# Substitutions in a minibinder against a bacterial metallopeptidase family protein

The target was a metallopeptidase family protein from bacteria.

Target sequence: MVPSYETMGDWLEEIAQQFPDAFFEELDGGIQLEEQALPDPEFPPGEMYIMGEYCNDMLGRYIVLYYGSFAALLADEDEETWKNEIFATVAHEFTHHMEDFAGLHALDDKDAEFLRQAREE

Starting binder sequence: MHRSFMGKGGYRNSVAEMKRIVRRFLKLFSKEDVIQFLELYIEVVVEDPDDKKELEEFLEEIKEAQ

A model of the two together, with the target as the first chain:
């Protein structure tokens, strides 16, 4: 049975509480859940979806997850799989927040270049 | 704007990528917070037993580094 948007929202809230409070520093919009799916236009339909985004714009910094993308890819999966994927998506978006946050506090281009190169390895 | 992607095969950070991420987290957050995150990540996200073992060894190194 495919969990509802509201059920995923409950799971997301529980999962978010497992992250240290400090990770949410300067994440003004927190973690949001959108109902729609967001297919990746660079792939054939049904093959690749955008599960989440890290946004940094005029509205501030926030993370968005797309319930429809989860439902499209995980329809036949159990609760444990859904929760693991929610956690993994949130964890991944936090890495972008940390890179953005490090850039704001690191005025040394050398440190930013070093981190970028380390990620590629 | 940065996006996370998943297809039927799913995307996961490699062990090497996770180590790099964790080292960056250690520069920004307390050791205790980073340990909390990595413990949960290993338990919840990591499926491959060899990867799990490698990250558990890395976690122990972090705990022992005073």
């Amino acid at each position: 049975m495919v969990p509802s948007y509201e059920t995923m929202g409950d799971w997301l809230e529980e999962i978010a509480q497992q992250f240290p409070d400090a990770f949410f520093e300067e994440l003004d919009g927190g973690i949001q859940l959108e109902e729609q799916a967001l297919p990746d236009p660079e792939f054939p339909p049904g093959e690749m979806y955008i599960m989440g985004e890290y946004c940094n714009d005029m509205l501030g910094r926030y993370i968005v997850l797309y319930y429809g993308s989860f439902a499209a890819l995980l329809a036949d999966e159990d609760e444990e799989t859904w929760k693991n994927e929610i956690f993994a998506t949130v964890a991944h978006e936090f890495t972008h927040h940390m890179e953005d946050f490090a850039g704001l506090h690191a005025l040394d281009d050398k440190d930013a270049e070093f981190l970028r190169q380390a990620r590629e390895e | 704007m940065h996006r996370s992607f998943m297809g039927k095969g799913g995307y996961r950070n490699s062990v090497a990528e996770m180590k790099r991420i964790v080292r960056r987290f250690l520069k920004l957050f307390s050791k205790e917070d980073v340990i909390q995150f990595l413990e949960l990540y290993i338990e919840v996200v990591v499926e491959d037993p060899d990867d799990k073992k490698e990250l558990e060894e890395f976690l122990e190194e972090i705990k022992e580094a005073q």

Nothing was measured in the laboratory: all structures and effects on binding were computed predictions.

## Round 1

The binder substitutions M1W and H2E seemed to do nothing to predicted binding, so the starting design remained the reference. M1 had rested on target E53 and C55, and H2 had shared a backbone hydrogen bond with target Y54. In a shifted pose, W1 only grazed target M48 and E2 had no lasting partner, suggesting that the original contacts were dispensable.

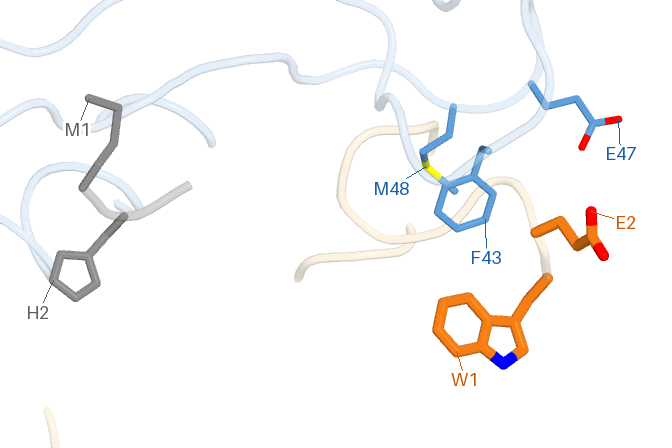
M1W and H2E near target F43, E47 and M48, with the old binder overlaid on the new pose (old side chains gray, new ones orange, target residues blue). Only one of the repeated predictions is pictured each time, with dashes for its possible hydrogen bonds; the description keeps to bonds found in a majority of the models.

## Round 2

With R12E, E17K and F37W, the binder was expected to bind far less tightly. R12 had formed a salt bridge with target E85, F37 had nestled among target F19, F23 and A91, and E17 had made no persistent contact. The variant could not be placed reliably; charge repulsion at position 12 and crowding at 37 were both plausible causes.

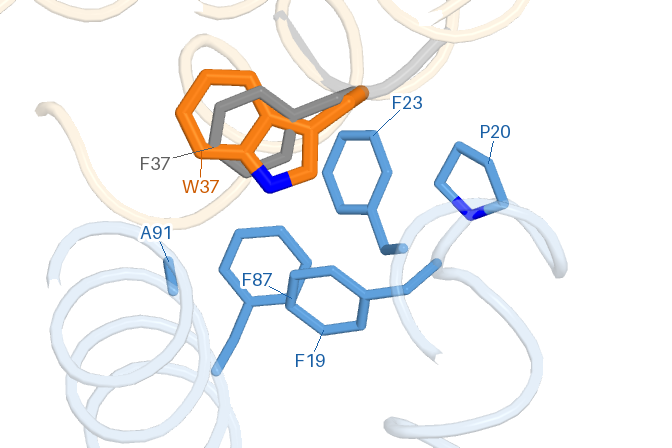
F37W overlaid on the earlier pose, beside target F19, F23 and A91.

## Round 3

With V44L and V45W, computed binding came out much weaker than for the reference. Both valines, in the binder's second helix, had lain against target F87, with V44 also meeting target N84 and V45 target A88. No dependable pose emerged, perhaps because these closely apposed helices left little room for larger side chains.

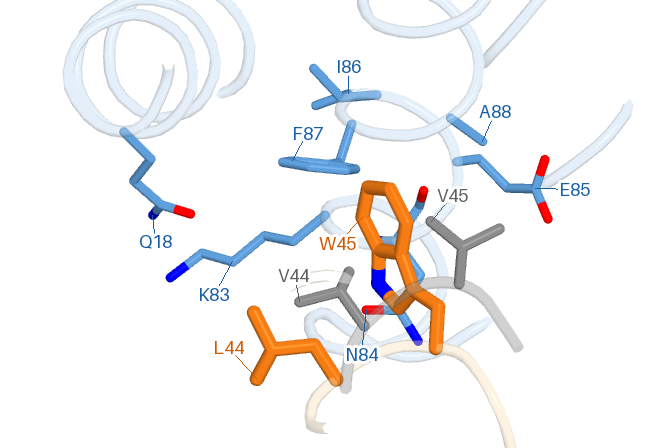
V44L and V45W overlaid on the earlier pose, beside target N84, F87 and A88.

## Round 4

The affinity of the F5W, R24K and L40F variant was estimated to be lower than that of the reference. F5 had contacted target I50, R24 had paired with target E99, and L40 had leaned on target Q18 and F87. The new arrangement was uncertain, and the loss could not be assigned to any one substitution.

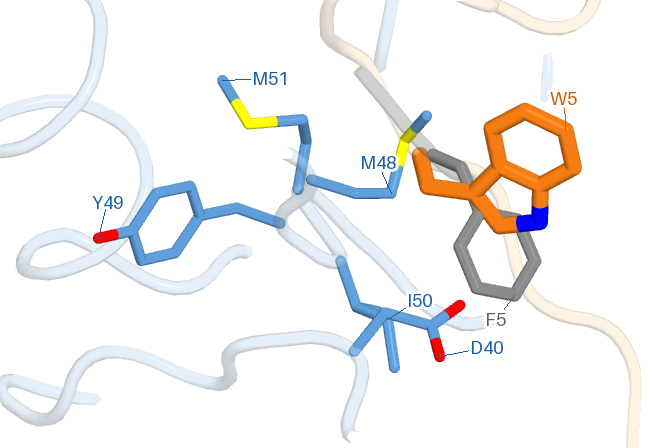
F5W near target D40, M48 and I50.

## Round 5

R12K and Q36L had no appreciable effect on predicted binding. K12 lost the arginine's salt bridge to target E85, while L36 gave up a hydrogen bond to the backbone of target Q18 and merely brushed that residue and P20. Neither polar interaction appeared essential.

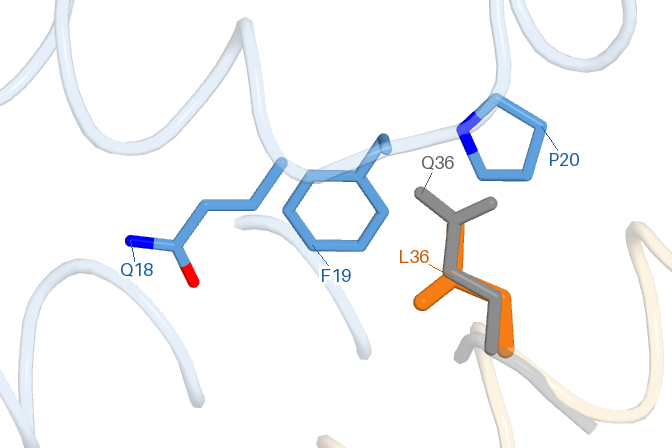
Q36L near target Q18, F19 and P20.

## Round 6

M1H and R24L seemed to help predicted binding, and this variant became the reference. H1 replaced methionine's contacts at target E53 and C55 with a backbone hydrogen bond to target Y54. In the first helix, L24 traded the salt bridge with target E99 for nonpolar contacts with target A102 and F114, which suit leucine. Either substitution could have supplied the gain.

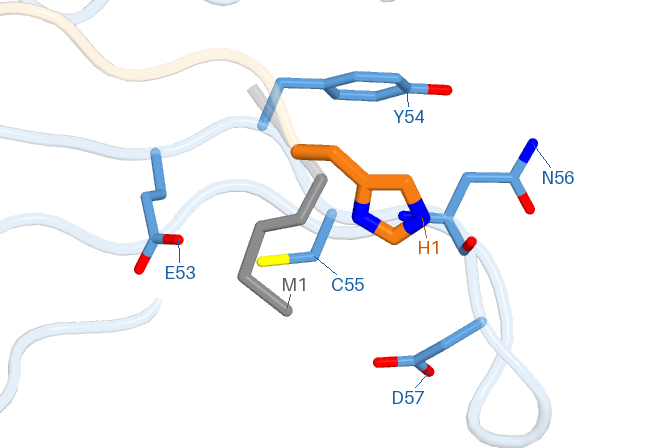
M1H near target E53, Y54 and C55.

## Round 7

With K27M and F37L, the binder was expected to hold the target far less tightly. K27 had touched target F114, and F37 had occupied the hydrophobic patch of target F19, F23 and A91. The variant's placement was unresolved. Alongside round 2, this hinted that phenylalanine fitted better than larger or smaller residues, although neither round changed it alone.

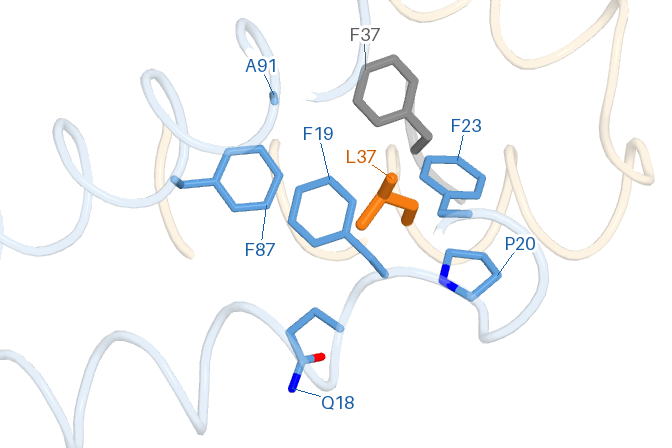
F37L near target F19, F23 and A91.

## Round 8

With F5P and M6A, modelled binding came out about equal to the reference, which was retained. In the binder's N-terminal loop, P5 still met target I50 but exchanged target D40 for M48. A6 no longer reached target L73 or E85, yet kept its contact with target M51 and its backbone hydrogen bond to target Y49, which needs no long side chain.

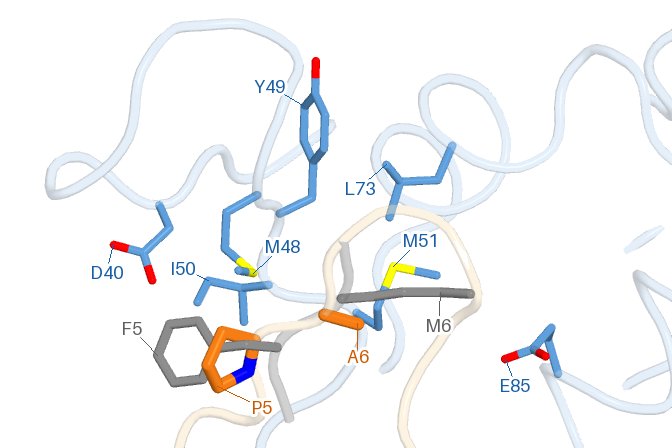
F5P and M6A near target M48, Y49, I50 and M51.

## Round 9

The affinity of the L24E and L40R variant was estimated to exceed that of the reference, and both substitutions were carried forward. E24 lost leucine's contacts with target A102 and F114. R40 stayed against target F87 and now hydrogen-bonded to target Q18, as its aliphatic stem and polar tip allow, while binder H1 gained contact with target C55. These additions may have outweighed the loss.

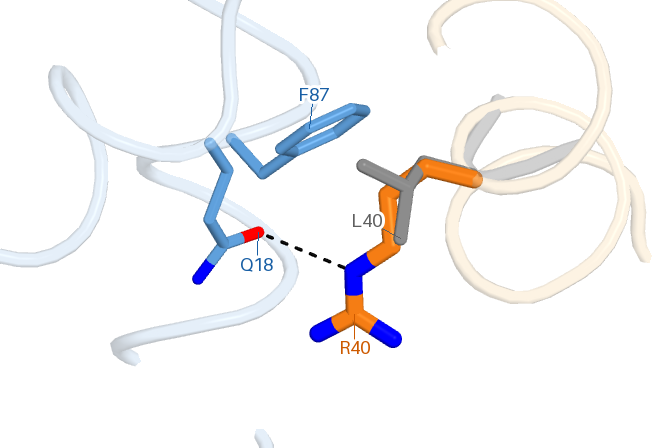
L40R near target Q18 and F87.

## Round 10

F5K and F25M left predicted binding essentially unchanged and were not adopted. K5 lost the ring's contact with target I50 and only skimmed target Y49 and M51. M25 kept target F23 and M98 as partners, though not T95, suggesting that a flexible hydrophobic chain could stand in for phenylalanine.

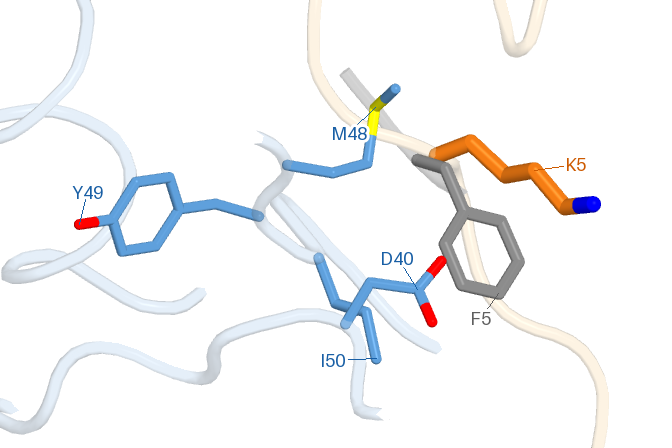
F5K near target M48, Y49 and I50.

## Round 11

F25N and D33E seemed to hurt predicted binding severely. F25 had covered target F23, T95 and M98, and D33 had sat against target P20. No trustworthy pose was obtained. Polar asparagine probably suited this largely nonpolar surface poorly, but the longer acid at position 33 could also have contributed.

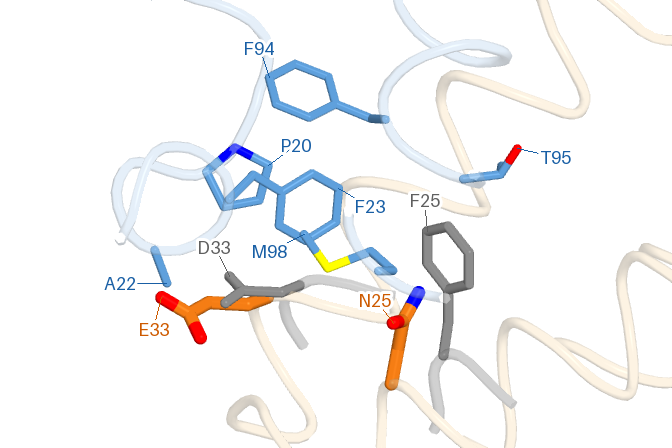
F25N and D33E near target P20, F23, T95 and M98.

## Round 12

With E24L, F25M and R40L, the binder was expected to bind more tightly, and it became the reference. Unlike the unengaged glutamate, L24 lay against target M98, E99 and A102. M25 again kept target F23 and M98, and L40 contacted target Q18 and F87 without arginine's hydrogen bond. Binder I21 and F29 also reached target E99 and F101, respectively.

This sequence differed from the round 6 design only by F25M, which indirectly favored methionine in this background, despite its neutral result alongside F5K.

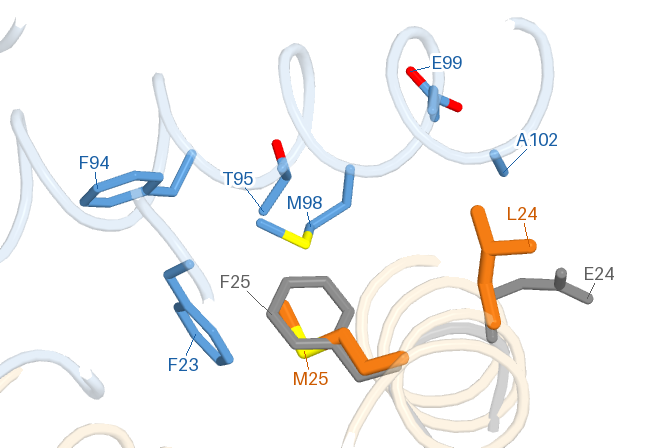
E24L and F25M near target F23, M98, E99 and A102.

## Round 13

With H1R and M6V, computed binding came out level with the reference, which stayed in place. R1 formed a salt bridge with target E53 where histidine had made a hydrogen bond. V6 retained only target M51, losing the backbone bond to target Y49 and contact with L73 and E85. The effects may have been small or may have cancelled.

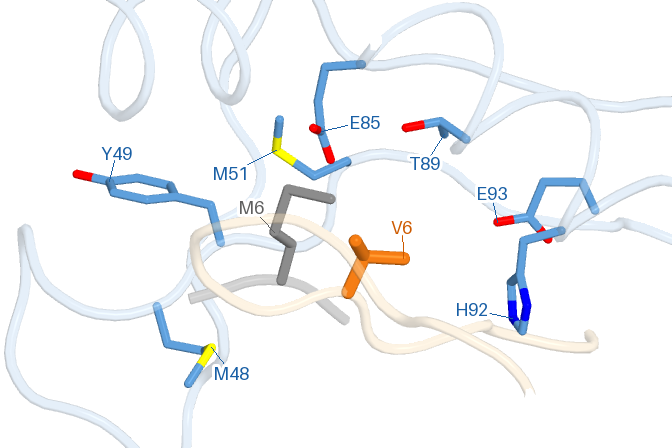
M6V near target Y49, M51 and E85.

## Round 14

The affinity of the F37W and V45W variant was estimated to be far below that of the reference. F37 had fitted against target F19, F23 and A91, and V45 against target F87 and A88. As in the earlier variants carrying either tryptophan, no convincing pose was found, consistent with limited space beneath the second helix.

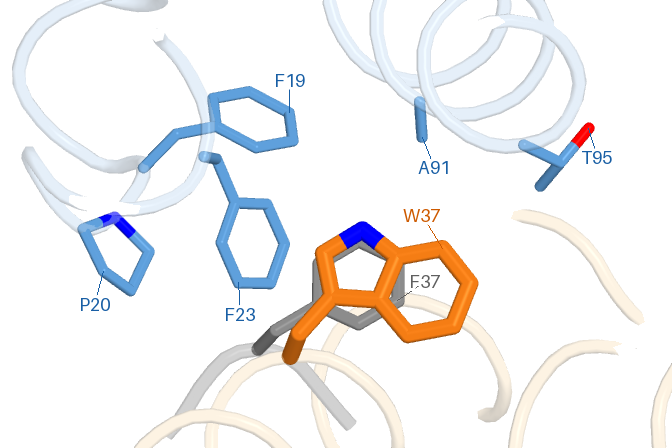
F37W near target F19, F23 and A91.

## Round 15

I21E and D33Y greatly weakened predicted binding. I21 had contacted target T95 and E99, and D33 target P20, but the variant's contacts could not be established. Glutamate may have been repelled by target E99, or tyrosine may have been a poor fit beside the proline.

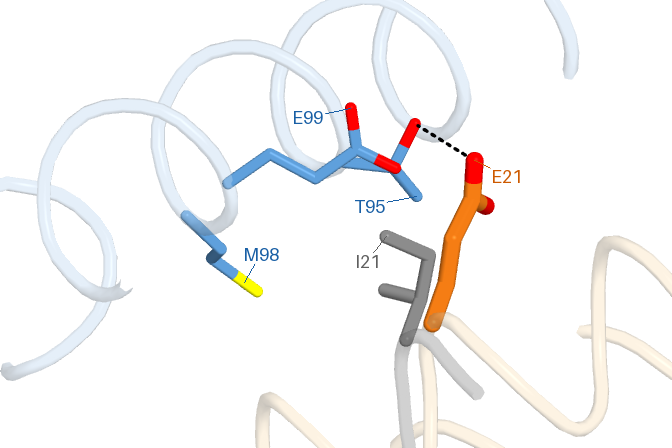
I21E near target T95, M98 and E99.

## Round 16

I21S and F29I appeared to help modelled binding, and the variant became the reference. S21 kept contact with target T95 but not E99. I29, in the loop between the helices, kept target A22 and F23 but no longer reached M98 or F101. The reduced contacts did not explain the gain.

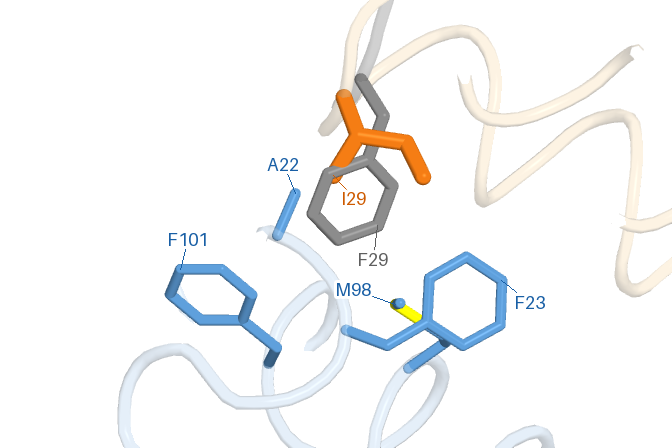
F29I near target A22, F23, M98 and F101.

## Round 17

With M18L and D33T, the binder was expected to bind much less tightly. L18 lost methionine's glancing contact with target T95, T33 met target P20 as aspartate had, and binder S21 gained a hydrogen bond to target E99. These modest differences did not account for so large a decline.

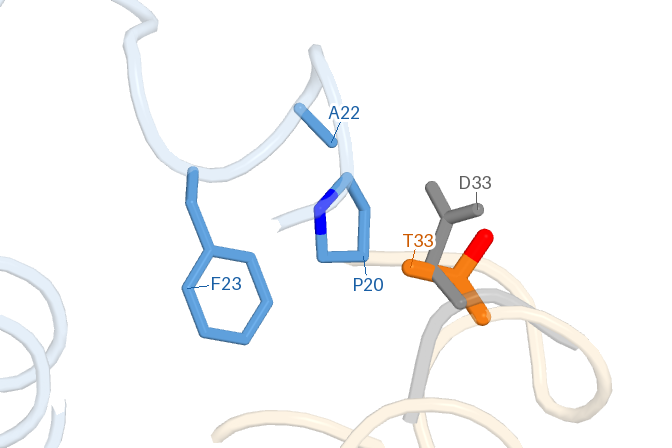
D33T near target P20, A22 and F23.

## Round 18

With D33F, Y41V and V45F, predicted binding came out far weaker than for the reference. D33 had adjoined target P20, Y41 target F87 and A91, and V45 target F87 and A88. The variant had no well-defined pose, possibly because redistributing bulk along the second helix spoiled its fit.

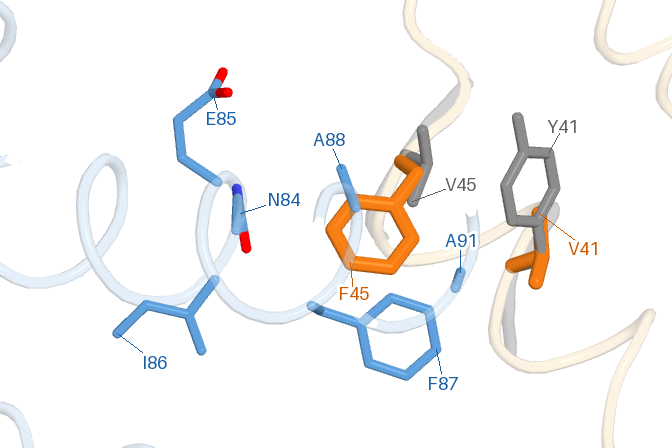
Y41V and V45F overlaid on the earlier pose, beside target F87, A88 and A91.

## The final design and the target's preferences

The round 16 variant ranked best overall and was predicted to bind far better than the starting design, from which it differed by M1H, I21S, R24L, F25M and F29I.

Final binder sequence: HHRSFMGKGGYRNSVAEMKRSVRLMLKLISKEDVIQFLELYIEVVVEDPDDKKELEEFLEEIKEAQ

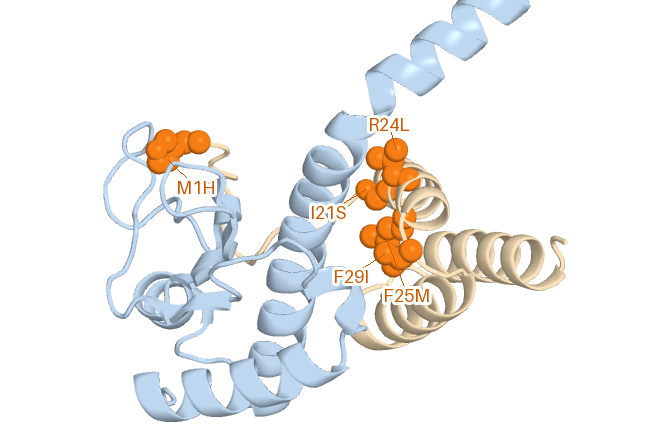
The final complex, with the target pale blue, the binder pale orange and side chains that differ from the start as orange spheres.

The predictions favored a closely fitted, mainly hydrophobic second helix: F37 against target F19, F23 and A91, with Y41 and the compact V44 and V45 around target F87. Position 40 accommodated leucine or arginine. Nearby, the best design placed nonpolar M25, L28 and I29 across target A22, F23, M98 and F101, with L24 beside target E99 and a small serine at 21 on target T95. The N-terminal loop was more permissive, and the salt bridges from binder positions 12 and 24 appeared dispensable.

The predictions disfavored replacing F37 or D33, placing an aromatic residue at 45, shrinking Y41, and introducing asparagine at 25 or glutamate at 21. Each of these came with other substitutions, so the individual preferences remained inferences, best supported at binder positions 33, 37 and 45, where large predicted losses recurred.